The target is thioredoxin from an unclassified Bacteriovorax.

Target sequence: MKKILGSCPSCHALNKIEASDVKKQPICGKCKTPLAFHDLVQDVTTEEFDKIVRNSSIPIIVDFWASWCGPCQQYGPTFQMVSNEYGGHVQFLKVNTEKNQDLAARLGVRGIPATMMIKDGKITGNIAGAMNYDQLRSWVEQNK

Starting minibinder sequence: SLRELLRRAERPGISEEELDAVLEEFVRLGQMSPRARRYAREMGPEFAADFIRNEIAFEEARQ

This is the structural model for those sequences.
């Protein structure tokens, strides 16, 4: 059974659910807030990222960004919109590199925006620069 | 054109109906799913404008 780990948008507790249950609108075990992971990109800290990578059994795609980065701001909507097509099959994360410099350095992020695919705890795809909608969708298909 | 769609999305006080019309053009062209259009409409015109700017950047890089 494929499982995902997601941060509650209300209390930030990490919740493990079966990927097949994402569309059934699971609730947070701690605060009872509905969890809508299938359509949402999760903004994560380094600690949350590490727990999700360790515990999720589906491909993870990550957008590395910063608030000062104009191209990152323009790319973010595309990243989020593509996530709407992959609910439960690919987990979409965003990492603010200003707030998570240790993670960005550890993963070798040199320029932003950067998009990485992680499978079984290993980087299996890495591309620098923004992608448009069709490019990102194709890249996800090729790497998932 | 993408720049005309951007100009419309950037219009101050854009109505929900006009924003939806802008986004529907991308659905018609196969560059956005109907689900993604609904999401973008809910996020609002600044979200849509950034999406369009990203698309423009790639169109201009090809020329």
């Amino acid at each position: 059974m494929k499982k995902i780990l997601g941060s509650c948008p209300s209390c930030h507790a990490l919740n493990k659910i079966e990927a097949s249950d994402v569309k059934k609108q699971p609730i947070c075990g701690k605060c009872k807030t509905p969890l809508a992971f299938h359509d949402l990109v999760q903004d994560v800290t380094t600690e949350e990222f590490d727990k999700i990578v360790r515990n999720s059994s589906i491909p993870i795609i990550v957008d590395f960004w910063a608030s000062w980065c104009g191209p990152c701001q323009q790319y973010g909507p595309t990243f989020q919109m593509v996530s709407n097509e992959y609910g439960g099959h690919v987990q979409f994360l965003k990492v603010n590199t200003e707030k998570n410099q240790d993670l960005a350095a550890r993963l070798g992020v040199r320029g932003i925006p950067a998009t990485m695919m992680i499978k079984d705890g290993k980087i299996t795809g890495n591309i620098a620069g923004a992608m448009n909608y069709d490019q990102l969708r194709s890249w996800v298909e090729q790497n998932k | 054109s993408l720049r005309e769609l951007l100009r419309r999305a950037e219009r101050p006080g854009i109505s929900e109906e006009e924003l939806d019309a802008v986004l529907e053009e991308f659905v018609r062209l196969g560059q956005m799913s109907p689900r993604a259009r609904r999401y973008a409409r809910e996020m609002g015109p600044e979200f849509a404008a950034d999406f369009i700017r990203n698309e423009i950047a790639f169109e201009e890089a090809r020329q």

Every structure and binding outcome described here is a computational prediction, not a measurement.

Problem: The binder's Phe51, in helix 4, rests against target Thr78, Met81 and Tyr133. Might a mutant with tyrosine in place of Phe51 be expected to bind more poorly than the starting design, the initial baseline?

Solution: Yes, much poorer binding is expected, and the baseline stays. No reliable complex emerges, perhaps because the added hydroxyl is hard to bury on this largely nonpolar patch.

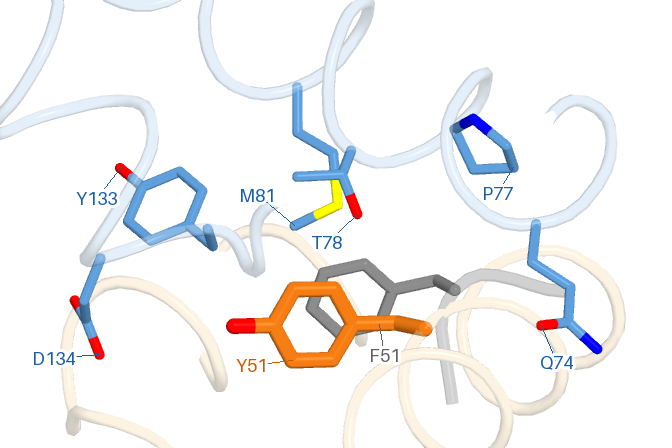
Tyrosine (orange) in place of binder Phe51 (gray), with target residues including Thr78, Met81 and Tyr133 (blue). Each close-up shows one of several predicted models, with close polar atoms joined by dashes; the text goes by what most predictions agree on, which may be fewer bonds.

Problem: Were the binder to carry histidine in place of Phe51, facing the same three target residues, how would it fare?

Solution: Likely far worse than the baseline, with no dependable binding position. Histidine and tyrosine both add polarity, which suggests that this site prefers a purely hydrophobic ring.

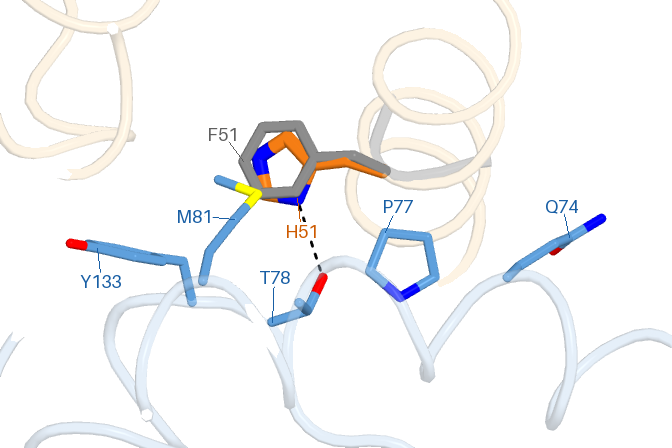
Histidine in place of binder Phe51, with target Thr78, Met81 and Tyr133.

Problem: Binder Phe47, in helix 4, lies against target Pro77, Gln80 and Met81. Does a mutant with tyrosine in place of Phe47 gain or lose predicted affinity?

Solution: It loses a great deal of predicted affinity, so Phe47 stays. Its placement is uncertain; a hydroxyl may be unwelcome beside the nonpolar proline and methionine.

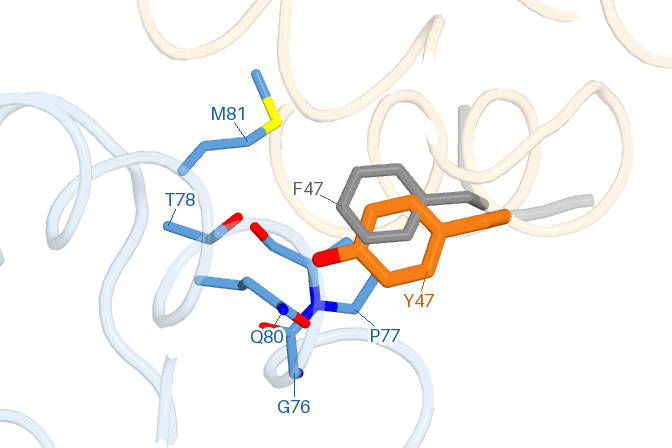
Tyrosine in place of binder Phe47, with target Pro77, Gln80 and Met81.

Problem: Binder Arg35, in helix 3, touches target Asn84. Where does a mutant with tyrosine in place of Arg35 stand relative to the baseline?

Solution: Far behind in predicted binding, and without a trustworthy pose. A rigid ring may fit this polar spot less easily than flexible arginine.

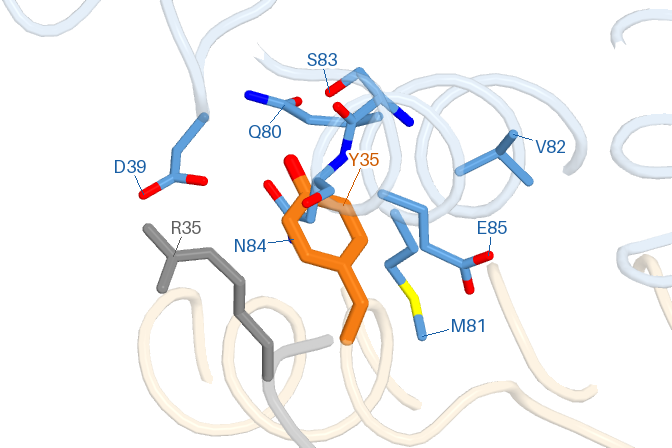
Tyrosine in place of binder Arg35, with target Asn84 and Glu85.

Problem: The binder's loop residue Met32 contacts target Met81, which Ala40 in binder helix 3 only grazes. Phe58 in binder helix 4 covers target Ala130, Met131, Asn132 and Gln135. Do tyrosine in place of Met32, glutamine in place of Ala40 and methionine in place of Phe58 together weaken the modelled interaction?

Solution: Yes, the modelled interaction weakens greatly, and the set is dropped. No clear pose results, and this mutant cannot show which substitution is responsible.

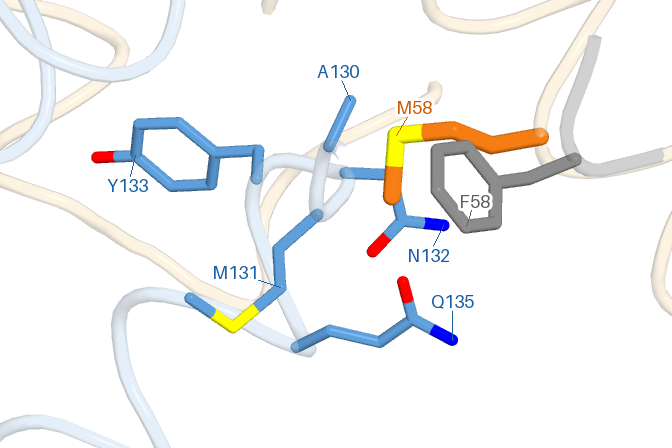
Methionine in place of binder Phe58, with target Ala130, Met131, Asn132 and Gln135.

Problem: Binder Phe47 and Phe51 both touch target Met81, while Glu55, on the same binder helix, hydrogen-bonds to the backbone of target Tyr133. Might leucine in place of Phe47, tyrosine in place of Phe51 and isoleucine in place of Glu55 be expected to impair binding?

Solution: Yes, far poorer binding is expected, with no settled pose. Tyr51 was damaging alone and may suffice to explain this, although isoleucine also cannot form a side-chain hydrogen bond.

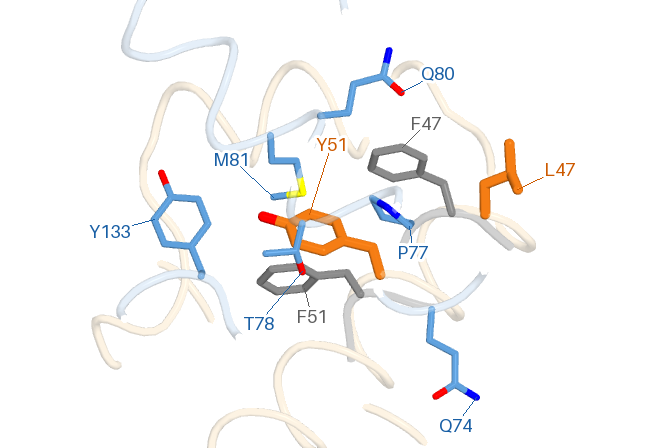
Tyrosine in place of binder Phe51 and leucine in place of Phe47, with target Pro77, Met81 and Tyr133.

Problem: Binder Asn54, in helix 4, touches target Gln74 and hydrogen-bonds to target Thr78 and the Met131 backbone. Were the binder to carry glutamine in place of Asn54, how would it fare?

Solution: Likely far worse than the baseline, which is still the starting design. The complex becomes uncertain; one extra methylene may push the amide out of register with its partners.

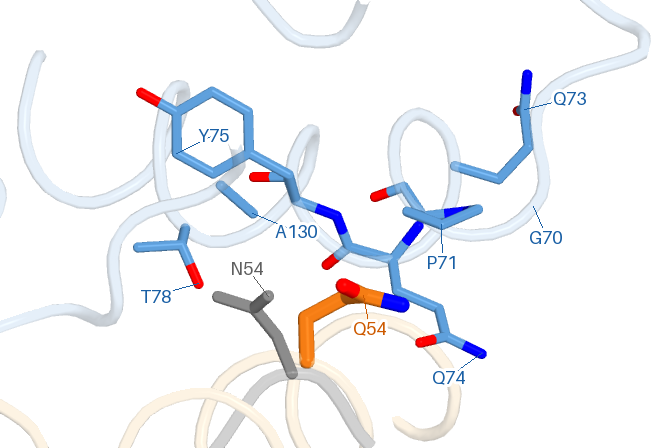
Glutamine in place of binder Asn54, with target Gln74, Tyr75 and Thr78.

Problem: Binder Phe58 lies across target Ala130, Met131, Asn132 and Gln135. With only methionine in place of Phe58, does the binder gain or lose predicted affinity?

Solution: It gains predicted affinity and becomes the baseline. Met58 keeps all those contacts except Gln135, and binder Asn54 now touches target Tyr75. A flexible hydrophobic chain may follow this target loop better than a ring does. The earlier triple mutant containing Met58 therefore probably suffered from its other substitutions.

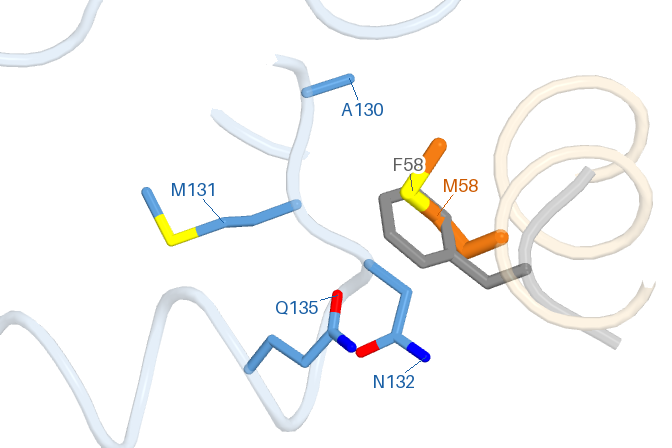
Methionine in place of binder Phe58, with target Ala130, Met131, Asn132 and Gln135.

Problem: In this baseline, binder Tyr39 in helix 3 hydrogen-bonds to target Asp39 and Gln80 and touches Met81 and Asn84. Binder Arg53 and Asn54 in helix 4 meet target Gln74, with Asn54 also engaging target Tyr75 and the Met131 backbone. Where does a mutant with arginine in place of Tyr39, leucine in place of Arg53 and valine in place of Asn54 stand?

Solution: Far behind the baseline in predicted binding, with no reliable pose. Disrupted hydrogen bonding on both helices is plausible, but the individual effects cannot be separated.

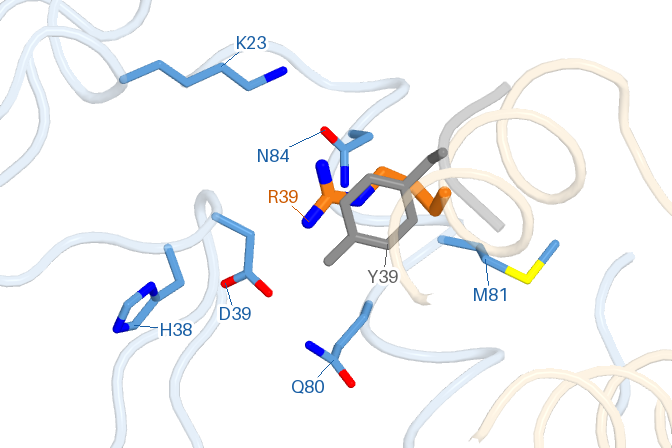
Arginine in place of binder Tyr39, with target Asp39, Gln80, Met81 and Asn84.

Problem: The binder's loop residue Ser33 hydrogen-bonds to target Glu85 and Tyr133, its Phe47 covers target Pro77, Gln80 and Met81, and its Asn54 bonds to the target's Met131 backbone. Do histidine in place of Ser33, tryptophan in place of Phe47 and methionine in place of Asn54 weaken the computed interaction?

Solution: Yes, the computed interaction weakens severely, and none is kept. The binder finds no convincing position. All three side chains grow, so crowding may compound the loss of hydrogen bonds.

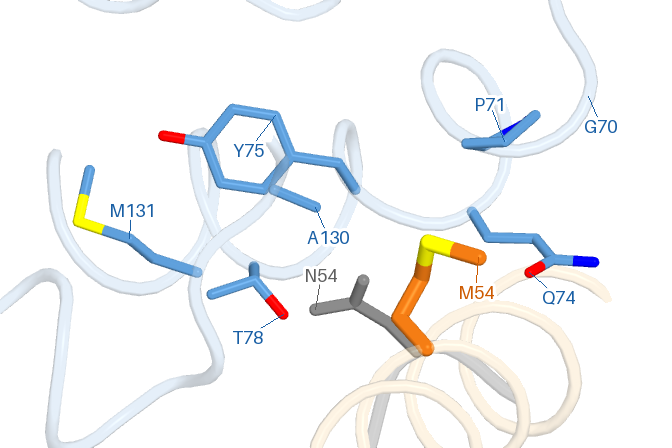
Methionine in place of binder Asn54, with target Gln74, Tyr75, Thr78 and Met131.

Problem: Might tryptophan in place of Ser33 alone, at the binder position that bonds to target Glu85 and Tyr133, be expected to impair binding?

Solution: Yes, much poorer binding is expected. Trp33 leans on target Tyr133 but makes neither hydrogen bond, and the aromatic contact apparently cannot replace serine's small hydroxyl.

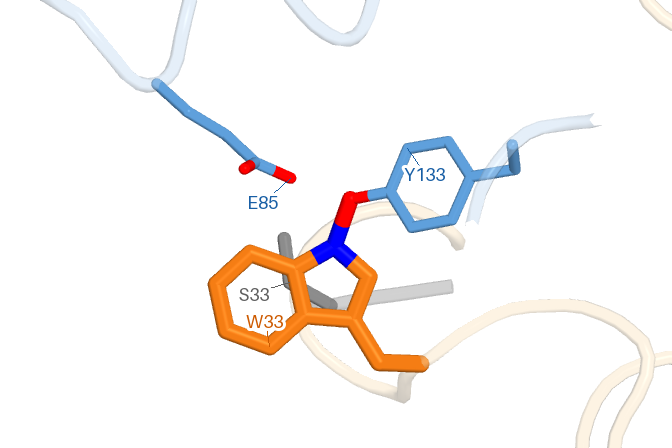
Tryptophan in place of binder Ser33, with target Glu85 and Tyr133.

Problem: The binder's loop residue Gln31 only brushes target Tyr133 and Asp134. Were the binder to carry leucine in place of Gln31, how would it fare?

Solution: Likely worse than the baseline, so Gln31 stays. Leu31 makes no lasting target contact, perhaps leaving a hydrophobic group exposed to water.

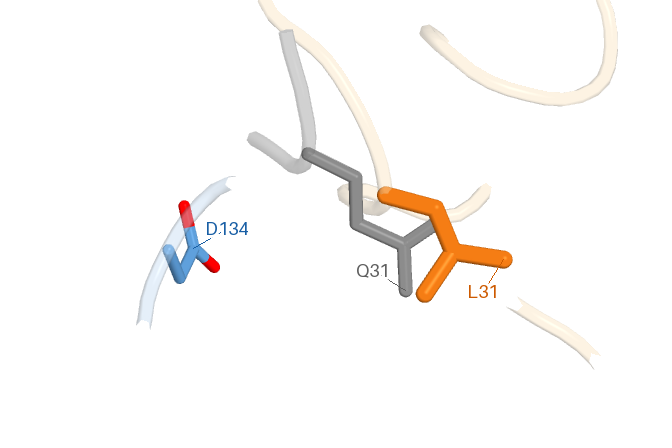
Leucine in place of binder Gln31, with target Asp134.

Problem: Binder Asn54 touches target Gln74 and Tyr75 and bonds to the Met131 backbone. Does a mutant with glutamate in place of Asn54 gain or lose predicted affinity?

Solution: Predicted affinity falls steeply, and no pose is dependable. Glutamate shares glutamine's extra length, adds charge and cannot donate a hydrogen bond, so the site seems to need a short, neutral amide.

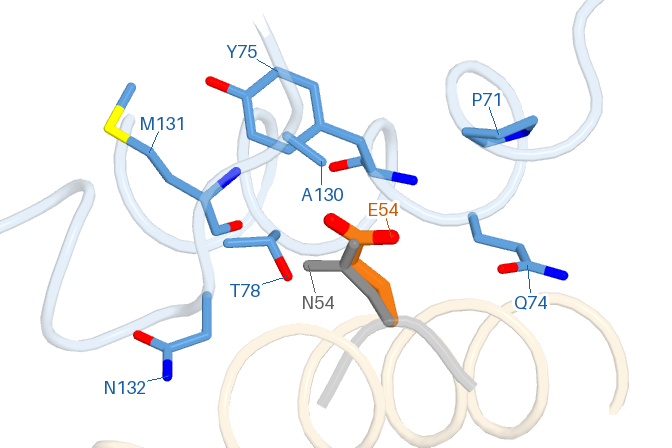
Glutamate in place of binder Asn54, with target Gln74, Tyr75 and Met131.

Problem: Binder Tyr39 contacts target Asp39, Gln80, Met81 and Asn84, hydrogen-bonding to the first two. Where does a mutant with phenylalanine in place of Tyr39 stand?

Solution: Behind the baseline in predicted binding. The ring keeps its neighbors, but both hydrogen bonds vanish with the hydroxyl, which probably explains the decline. Binder Asn54 also loses touch with target Tyr75.

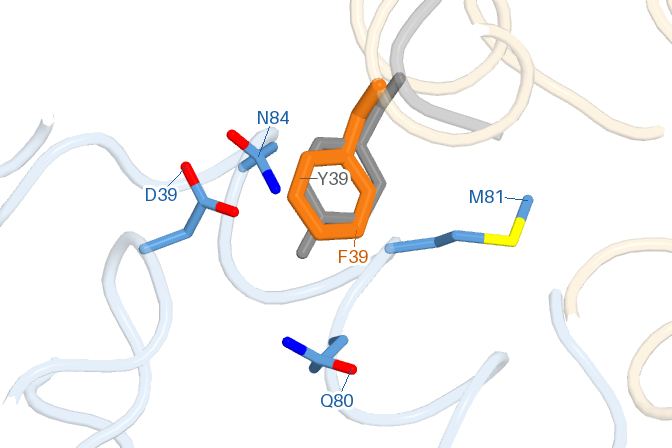
Phenylalanine in place of binder Tyr39, with target Asp39, Gln80, Met81 and Asn84.

Problem: Binder Met32 touches target Met81, binder Asp50 in helix 4 meets target Gln74 and Pro77, and binder Met58 covers target Ala130 through Asn132. Do lysine in place of Met32, proline in place of Asp50 and phenylalanine in place of Met58 weaken the modelled interaction?

Solution: Yes, the modelled interaction is far weaker and its geometry uncertain. Proline may distort the helix, lysine brings charge toward a nonpolar contact, and phenylalanine reverses an earlier gain, but their shares are unknown.

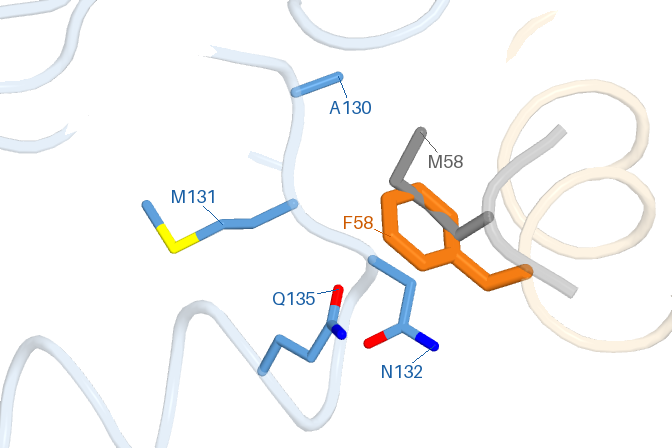
Phenylalanine in place of binder Met58, with target Ala130, Met131 and Asn132.

Problem: In the Met58 baseline, binder Arg35 hydrogen-bonds to the backbone of target Asn84. Might tyrosine in place of Arg35 be expected to impair binding in this setting?

Solution: Yes, far poorer binding is again expected, with no credible pose. Tyrosine probably cannot reproduce arginine's flexible, charged reach in either background.

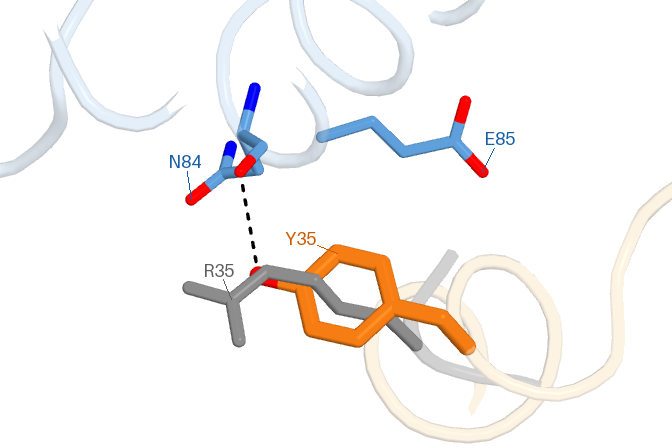
Tyrosine in place of binder Arg35, with target Asn84 and Glu85.

Problem: Binder Met32 touches target Met81, binder Ala36 in helix 3 meets target Met81 and Tyr133, and binder Tyr39 bonds to target Asp39 and Gln80. Were the binder to carry phenylalanine in place of Met32, valine in place of Ala36 and phenylalanine in place of Tyr39, how would it fare?

Solution: Likely better than the baseline, and all three are kept. Phe32 rests on target Tyr133, Val36 retains alanine's partners, and Phe39 keeps the ring contacts without the hydrogen bonds. Binder Phe51 and Glu55 gain contacts with target Pro77 and Asn132, respectively, while binder Ser33 loses both hydrogen bonds and Asn54 leaves target Tyr75. Because Phe39 alone was unfavorable, the gain may come from fuller hydrophobic packing by Phe32, Val36 or the combination.

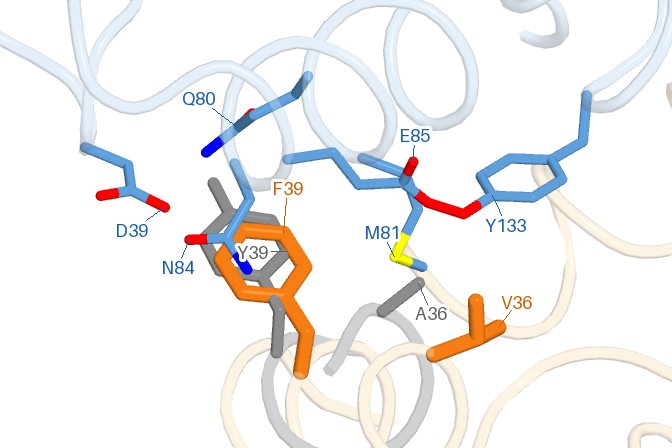
Phenylalanine in place of binder Tyr39 and valine in place of Ala36, with target Asp39, Gln80, Met81 and Tyr133.

The best design overall carries Phe32, Val36, Phe39 and Met58. Its interface is confidently modelled, and it is predicted to bind far better than the starting design.

Final sequence: SLRELLRRAERPGISEEELDAVLEEFVRLGQFSPRVRRFAREMGPEFAADFIRNEIAMEEARQ

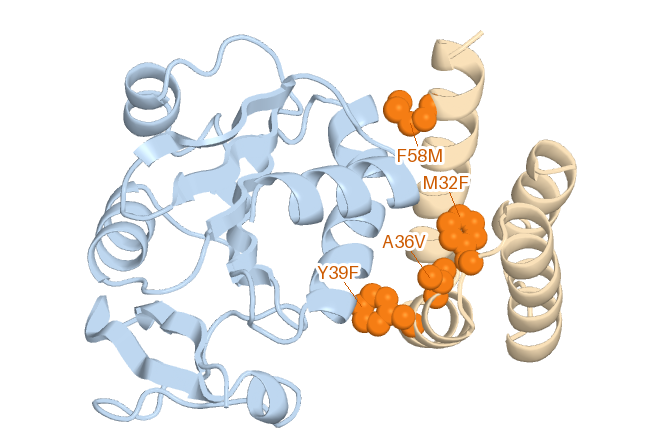
The final complex, with the target pale blue, the binder pale orange and side chains that differ from the start as orange spheres.

Against this target, the predictions favor a hydrophobic binder face over target Pro77, Met81 and Tyr133. Binder Phe47 and Phe51 appear central, supported by Phe32, Val36 and Phe39 as a set; without the other two, position 39 does better as tyrosine. They also favor flexible methionine at binder position 58, along the target's Ala130 to Asn132 loop, and short, neutral asparagine at 54, bonding to target Thr78 and the Met131 backbone. Binder Glu55 bonds to the target's Tyr133 backbone, though it is never changed alone.

The predictions disfavor more polar rings at binder positions 47 and 51, longer side chains at 54, tryptophan at 33, tyrosine at 35 and leucine at 31. Added hydrophobic bulk seems useful where it meets the target's nonpolar patch, while the binder's polar residues around that patch are best left polar.